# Reading a nanobody interface on a DUF4258 protein

The starting design is a nanobody (VHH) modelled against a DUF4258 domain-containing protein from the Parcubacteria group.

Target sequence: MAEDLPIIFSRHALLKLEHRNLTKEMVVAVITKPSYLILAGDKFHAYRRLGKLYLKVIFVRTTNVIIVLTQHFVKKVP

Starting nanobody: QVQLVESGGGLVQAGDSLRLSCAASGRTLGLPLMAWFRQAPGKEREFVAAILWISTTTYYADSVRGRFTISKDNAKNTVNLRMNSLKSEDTAIYYCAAALALRDPDNIPASDFKYWGQGTQVTVSS

Modelled complex:
């Protein structure tokens, strides 16, 4: 409850969800239960395995919210 | 830099509970993973529990699952370990640690952690 920050999506991320036939629920699962998570600069790169691919989500964290910037499938983690 | 300071260790009886706290300071925003490790005399440092800083997802070593609970307070930049049903084999120096990445949720080795506290002694007598 108070421990989880709300997750909001940028306009770009919302357009990419629709274009790529992805759901917000899929993205939230990557953020909360990643297979791999790294902070690169000021952006988090999270990966969750889905079959033979990974769903990659790039997001930033402020003190109050998580903002999803983009998401797409990739073949492997770094 | 990040500084980590553990507190709450002490001498307790088997079956007792104890709560450890880890205060994080410095550039702590954005660190993905916080963990507790422990080291008994003559043994290697072993993983106890970890928590994602950005969510409430937790990870536990099998030896402590169901007895220990890791939690965090993002506003205070603290991570806590509540230890219930303590056993003599839980006797160790407990270390708070932070990592720049979660690389494998099923195997969280000490070598992945960049920042370490000085440790707090927990001694469980029977």
């Amino acid at each position: 409850m108070a421990e989880d920050l709300p997750i909001i999506f940028s306009r770009h991320a919302l357009l990419k969800l629709e274009h790529r036939n992805l759901t917000k629920e899929m993205v939230v699962a990557v953020i909360t239960k990643p297979s791999y998570l790294i902070l690169a600069g000021d952006k988090f790169h999270a990966y969750r395995r889905l079959g033979k691919l990974y769903l990659k989500v790039i997001f930033v964290r402020t003190t109050n919210v998580i903002i999803v910037l983009t998401q797409h499938f990739v073949k492997k983690v770094p | 830099q990040v500084q980590l300071v553990e507190s709450g260790g002490g001498l307790v009886q088997a079956g007792d509970s104890l709560r450890l706290s880890c205060a994080a300071s410095g550039r702590t925003l954005g660190l993905p993973l916080m963990a507790w490790f422990r080291q008994a005399p003559g043994k290697e440092r072993e993983f106890v529990a970890a928590i994602l800083w950005i969510s409430t997802t937790t990870y536990y070593a099998d030896s402590v699952r169901g007895r220990f609970t890791i939690s965090k307070d993002n506003a205070k930049n603290t991570v806590n370990l509540r230890m219930n049903s303590l056993k003599s084999e839980d006797t160790a120096i407990y270390y708070c640690a932070a990592a720049l990445a979660l690389r494998d949720p099923d195997n969280i080795p000490a070598s992945d952690f960049k920042y370490w506290g000085q440790g707090t002694q927990v001694t469980v007598s029977s």

Numbering runs sequentially along each chain, with no antibody scheme. All structures and binding effects here are computed, not measured, and may be mistaken.

The nanobody's CDR3 lies along a target strand: A101 touches I38, L102 pairs backbones with L37, R103 packs against and hydrogen-bonds to Y36, and P105 rests on S35. In CDR1, P32 meets target L37. In CDR2, L52 covers target P34, and I54 contacts target F44, F59 and R61. Nanobody S55 and T57 engage target T32 at a helix end, while T56 reaches target E3 and D4.

Every substitution is in the nanobody, and each mutant is compared with the current lead, initially this design.

## Mutant 1: I54→T and F113→M

What follows from pairing I54→T in CDR2 with F113→M in CDR3?

Result: The pair is predicted to be highly advantageous, and both substitutions enter the lead. T54 keeps the packing against target F44 and F59 but leaves R61, while nanobody T56 gains packing on target A2 and D4. Position 113 has no steady target contact either way. The smaller, still branched threonine may let CDR2 settle closer, though neither change is tested alone.

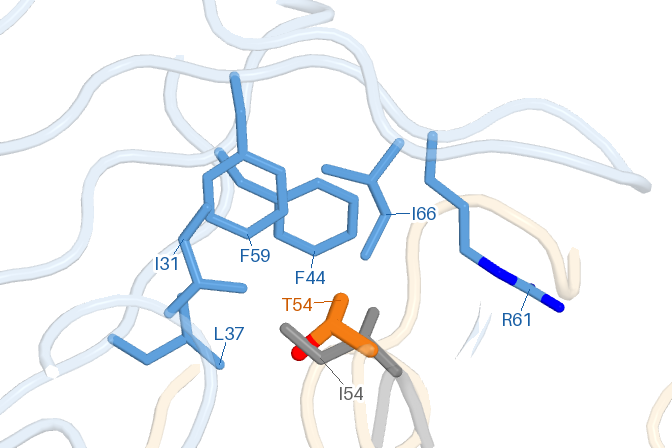
I54→T near target F44, F59 and R61, with the old side chain gray, the new one orange and target residues blue. These views use one predicted model apiece and draw its polar contacts as dashes; some don't hold up in repeat predictions, and the text doesn't count them.

## Mutant 2: T57→N

Can asparagine stand in for this CDR2 threonine?

Result: The mutant is predicted to bind more weakly and is dropped. T57 hydrogen-bonds to the backbone of target T32, whereas N57 only grazes target T32 and K33. Its amide probably sits too far out to replace the hydroxyl.

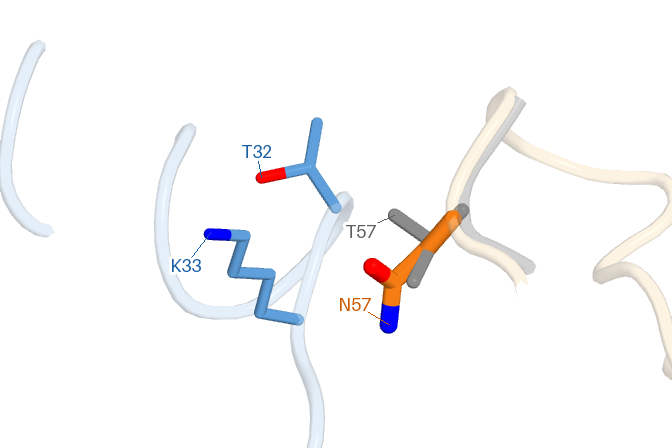
T57→N beside target T32 and K33.

## Mutant 3: L52→W and L102→G

How do L52→W in CDR2 and L102→G in CDR3 fare together?

Result: They are predicted to be severely damaging, and the lead stands. L52 covers target P34 and L102 pairs with target L37 in the lead, but the mutant cannot be placed reliably. Tryptophan might crowd the interface, glycine might loosen the loop, or both.

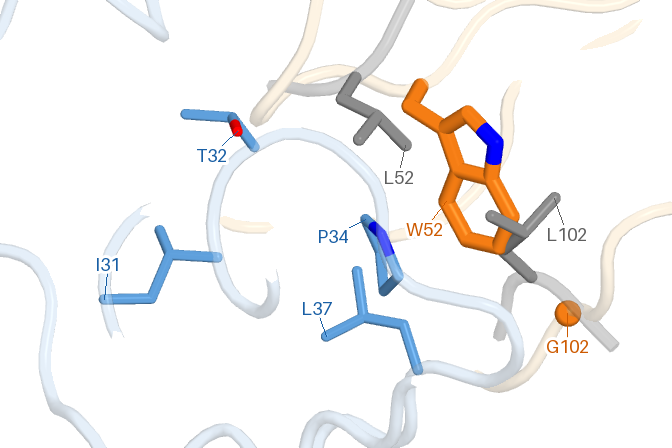
L52→W and L102→G near target P34 and L37.

## Mutant 4: L102→P

What does proline do at this CDR3 position?

Result: It is predicted to be strongly deleterious and is discarded. No dependable binding arrangement emerges. Proline lacks an amide hydrogen and restricts the backbone, so it plausibly disrupts the strand pairing that L102 makes with target L37.

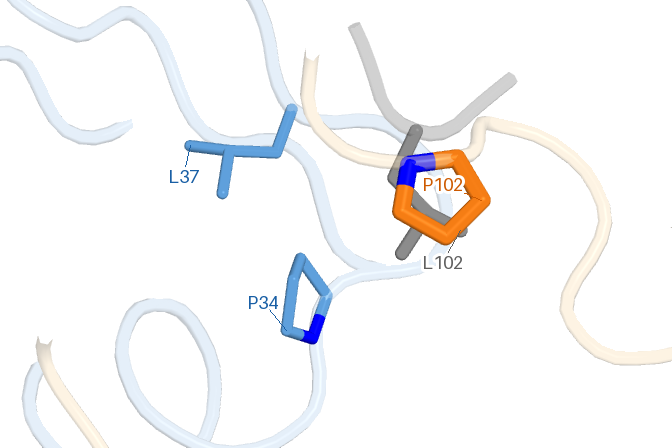
L102→P, overlaid on the lead's pose, near target P34 and L37.

## Mutant 5: G30→S and M34→V

What is the effect of G30→S and M34→V, both in CDR1?

Result: This mutant is predicted to bind more tightly and becomes the current lead. G30 only brushes target L39 and F44, while S30 packs on L39. Nanobody L29 also gains contact with target R61 and T62. Neither residue at 34 steadily touches the target, but either substitution could be reshaping the loop.

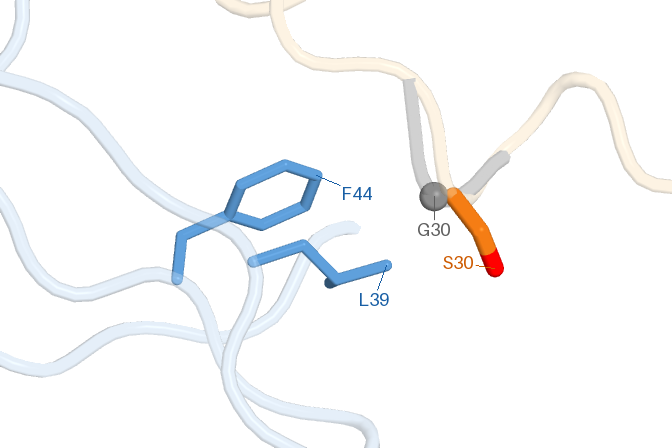
G30→S beside target L39 and F44.

## Mutant 6: L52→M and D104→E

How does the design respond to L52→M in CDR2 with D104→E in CDR3?

Result: The predicted effect is very damaging, so neither is kept. M52 still packs on target P34, and E104 skims target S35 as D104 does. The contacts do not explain the loss.

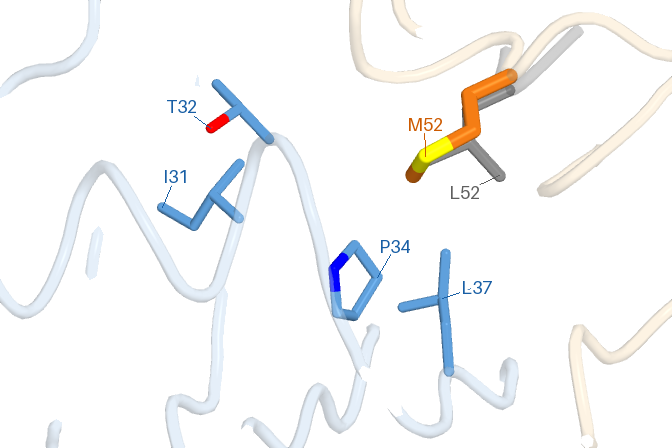
L52→M near target I31, T32, P34 and L37.

## Mutant 7: P32→M and P105→L

What happens when prolines in CDR1 and CDR3 become methionine and leucine?

Result: Far weaker binding is predicted, and the lead is unchanged. Nanobody P32 packs on target L37 and F44, and P105 on target S35, but the mutant's placement is uncertain. Added bulk or lost loop rigidity at either site could be responsible.

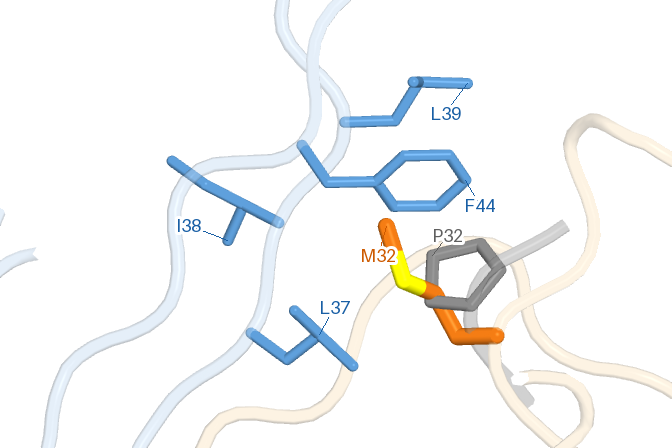
P32→M near target L37, L39 and F44.

## Mutant 8: S30→G and T57→S

How does S30→G in CDR1 combine with T57→S in CDR2?

Result: The combination is predicted to be deleterious and is set aside. S57 preserves the hydrogen bond to target T32, while G30 gives up serine's packing on target L39. That suggests a cost at 30, although threonine's missing methyl group may matter too.

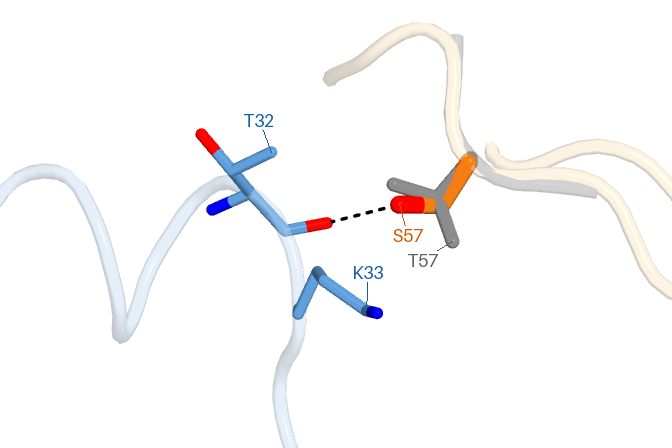
T57→S beside target T32 and K33.

## Mutant 9: T57→N

What does T57→N do in a lead carrying S30 and V34?

Result: Again, weaker binding is predicted, and T57 stays. N57 now packs on target K33 but lacks the hydrogen bond to target T32. The packing appears to be insufficient compensation.

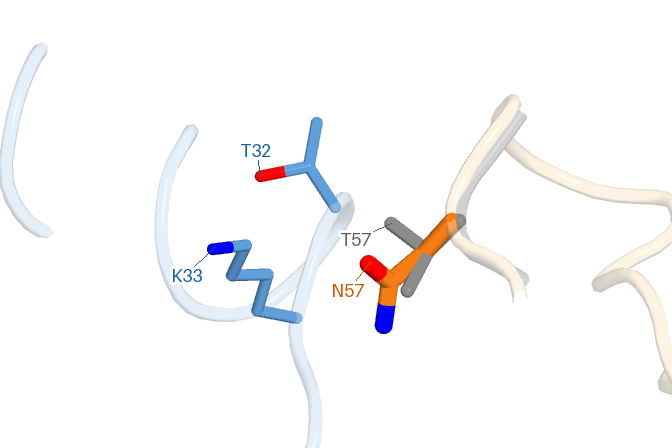
T57→N with target T32 and K33.

## Mutant 10: P32→F and R103→K

What comes of P32→F in CDR1 alongside R103→K in CDR3?

Result: The pair is predicted to be heavily damaging and is rejected. F32 adds target P34 to its contacts with L37 and F44. K103 still packs on target Y36 but loses arginine's hydrogen bond.

Elsewhere, nanobody W53 trades a backbone hydrogen bond to target R61 for packing, L29 leaves R61, and T54 exchanges target F44 for I66. The bulky ring may displace its neighbours, though its effect cannot be separated from lysine's.

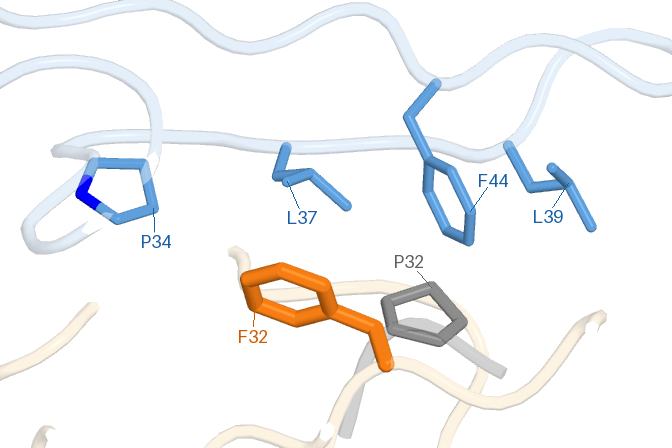
P32→F among target P34, L37, L39 and F44.

## Mutant 11: P32→A

How does alanine perform at this CDR1 position?

Result: The substitution is predicted to be beneficial and is carried forward. A32 keeps the contact with target L37 and gives up F44. Nanobody T57 gains packing on target K33, and framework K72 no longer lies close to the similarly positive target R61. A small side chain may permit better seating with less repulsion.

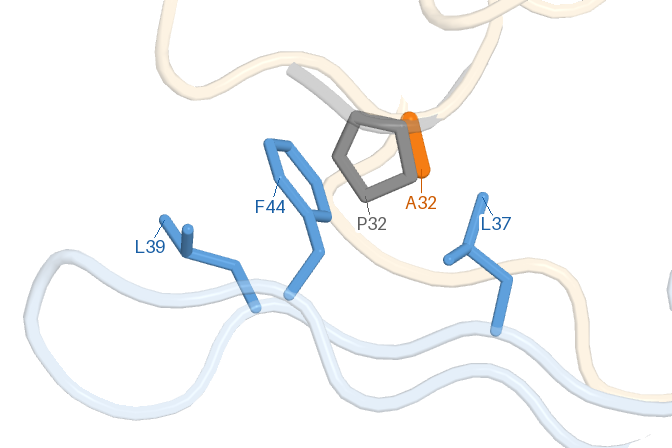
P32→A near target L37, L39 and F44.

## Mutant 12: T57→V and Y59→F

What if two CDR2 hydroxyls go, through T57→V and Y59→F?

Result: The mutant is predicted to bind more weakly and is not retained. V57 resembles threonine in shape and packs on target T32 and K33, but cannot form its side-chain hydrogen bond. F59 in the nanobody loses tyrosine's faint contact with target P34. The missing bond is a likely, unisolated cause.

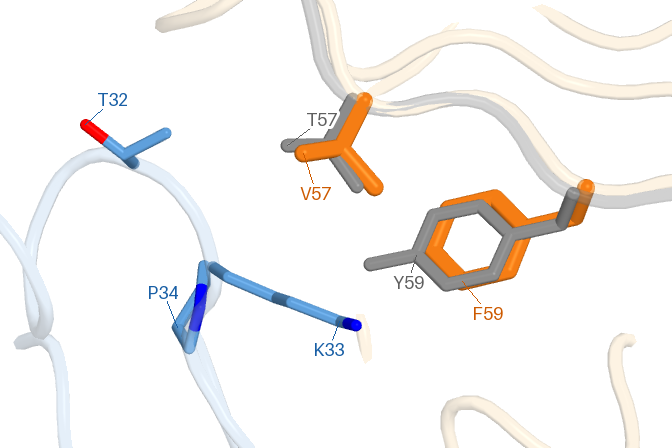
T57→V and Y59→F near target T32, K33 and P34.

## Mutant 13: L29→R and S30→A

How do the CDR1 neighbours L29→R and S30→A affect the design?

Result: A deleterious effect is predicted, leaving the lead in place. R29 keeps leucine's contact with target T62 but loses R61, perhaps through charge repulsion. A30 only brushes target L39 and F44, as S30 does in the current lead. Nanobody N74 gains a hydrogen bond to the backbone of target E3, apparently too little to compensate.

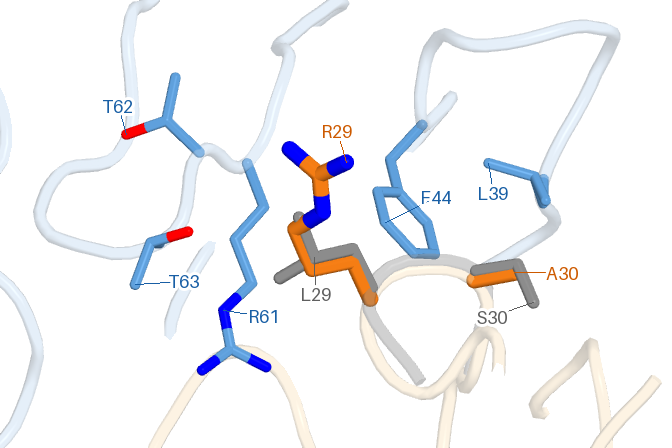
L29→R and S30→A near target L39, F44, R61 and T62.

## Mutant 14: L52→R

How does arginine fare at this CDR2 position?

Result: It is predicted to be severely damaging and is abandoned. Leucine's packing on target P34 gives way to a complex that cannot be modelled with confidence. Since the tryptophan and methionine mutants also fare badly, albeit with second changes, this spot may need leucine's particular nonpolar shape.

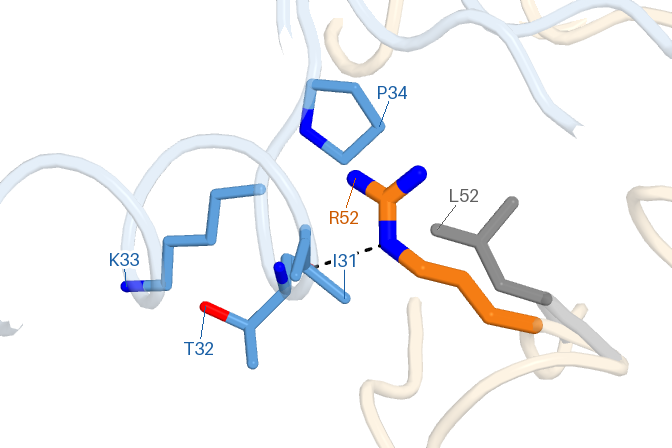
L52→R near target T32, K33 and P34.

## Mutant 15: L100→I and L102→A

What do L100→I and L102→A do to CDR3?

Result: Binding is predicted to weaken, so both leucines remain. The backbone hydrogen bonds from 100 to target L39 and from 102 to target L37 survive, but nanobody P105 loses target S35. The leucine side chains may help shape the loop.

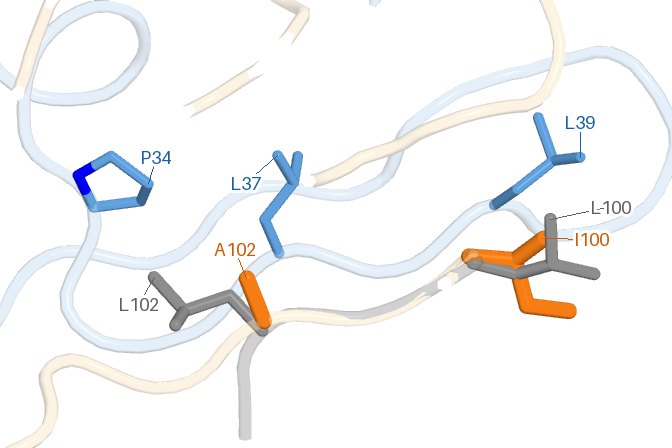
L100→I and L102→A near target P34, L37 and L39.

## Mutant 16: T57→N and D106→G

What happens when T57→N comes with D106→G in CDR3?

Result: The pair is predicted to be neutral, and the lead is kept. N57 touches target K33 without bonding to T32, and nanobody K72 again approaches target R61. Position 106 has no steady target contact before or after. Glycine or the newer lead might offset asparagine's earlier cost, but the contacts do not show how.

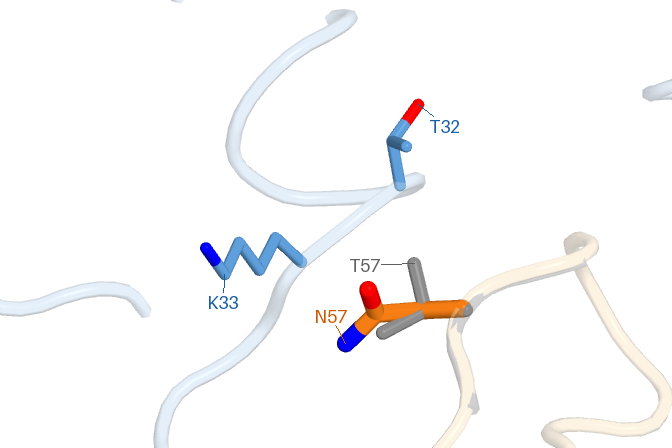
T57→N next to target T32 and K33.

## Mutant 17: S30→R

What does a long, positive side chain do at this CDR1 position?

Result: It is predicted to be tolerated, with no clear gain, and is not adopted. Where serine only brushes target L39 and F44, R30 packs on L39, hydrogen-bonds to the backbone of target G41 and forms a salt bridge with target D42. The cost of ordering and desolvating arginine may cancel these additions.

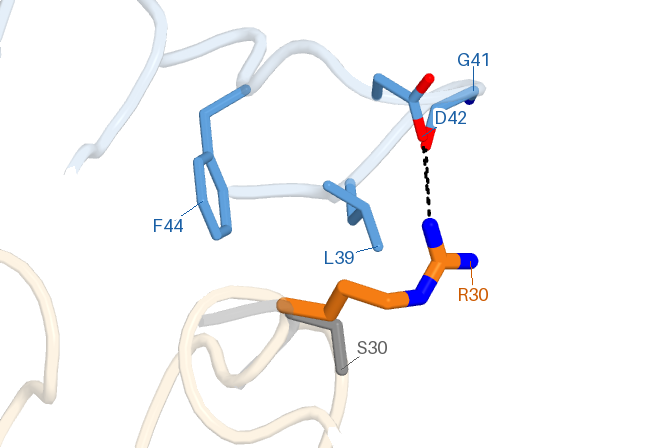
S30→R near target L39, G41, D42 and F44.

## Mutant 18: R103→E

What follows from reversing this CDR3 charge?

Result: The reversal is predicted to be damaging, and R103 stays. E103 packs on target Y36 but loses the hydrogen bond, even as nanobody N74 gains one to the backbone of target E3. Since lysine also loses the Y36 bond, arginine's reach and geometry may matter beyond its charge.

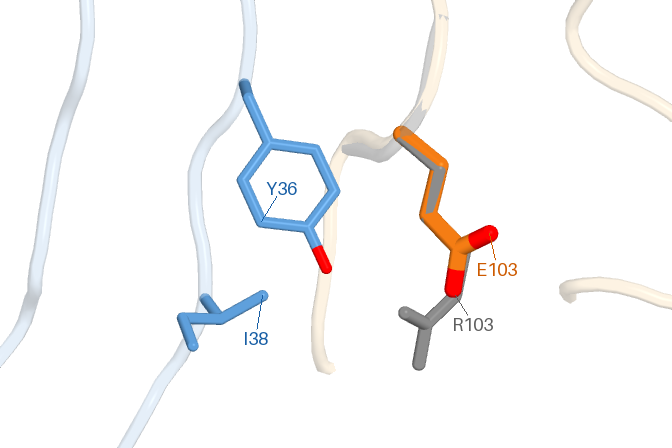
R103→E beside target Y36 and I38.

## Mutant 19: L29→A and S30→V

How does CDR1 respond to L29→A with S30→V?

Result: The mutant is predicted to bind more weakly and is passed over. V30 packs on target L39, but A29 only grazes target F44 and R61, losing leucine's packing on R61 and T62. Nanobody W53 gains packing on target R61 and N74 bonds to target E3, while K72 moves near R61's positive charge. Lost packing at 29 plausibly contributes to the decline.

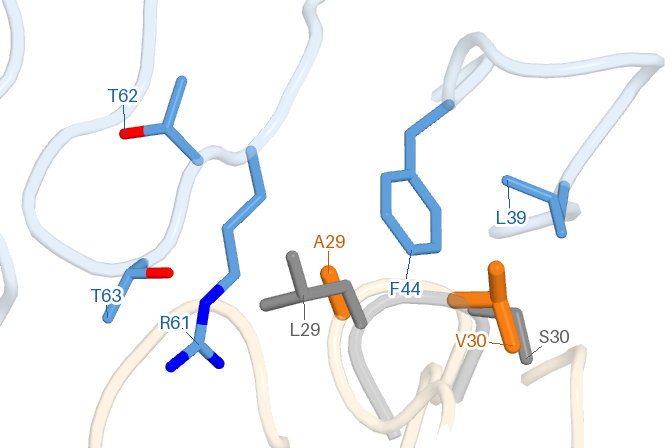
L29→A and S30→V near target L39, F44, R61 and T62.

## What the target favors

The best design is mutant 11, carrying G30→S, P32→A, M34→V, I54→T and F113→M. It is predicted to bind much more tightly than the starting nanobody, with a confidently modelled interface.

Final nanobody: QVQLVESGGGLVQAGDSLRLSCAASGRTLSLALVAWFRQAPGKEREFVAAILWTSTTTYYADSVRGRFTISKDNAKNTVNLRMNSLKSEDTAIYYCAAALALRDPDNIPASDMKYWGQGTQVTVSS

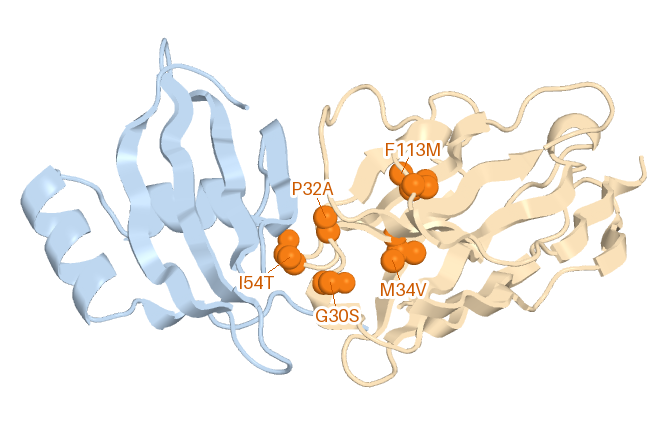
The final complex, with the target pale blue, the nanobody pale orange and side chains that differ from the start as orange spheres.

The predictions favor a CDR3 that pairs with the target strand, with leucines at 100 and 102 backbone-bonded to target L39 and L37, and R103 engaging target Y36. In CDR2 they favor leucine at 52 over target P34, threonine at 54 against target F44 and F59, and threonine at 57 bonding to target T32. Nanobody W53, S55, T56 and K72 add hydrogen bonds to target R61, T32, D4 and A2, respectively, though none is varied here.

In CDR1, the predictions favor small alanine at 32 against target L37 and leucine at 29 against target R61 and T62, while 30 accepts serine or arginine. They argue against proline at 102, arginine at 52, glutamate at 103 and asparagine alone at 57. Less certainly, because the evidence comes from paired substitutions, they also discourage bulky side chains at 32 and 52.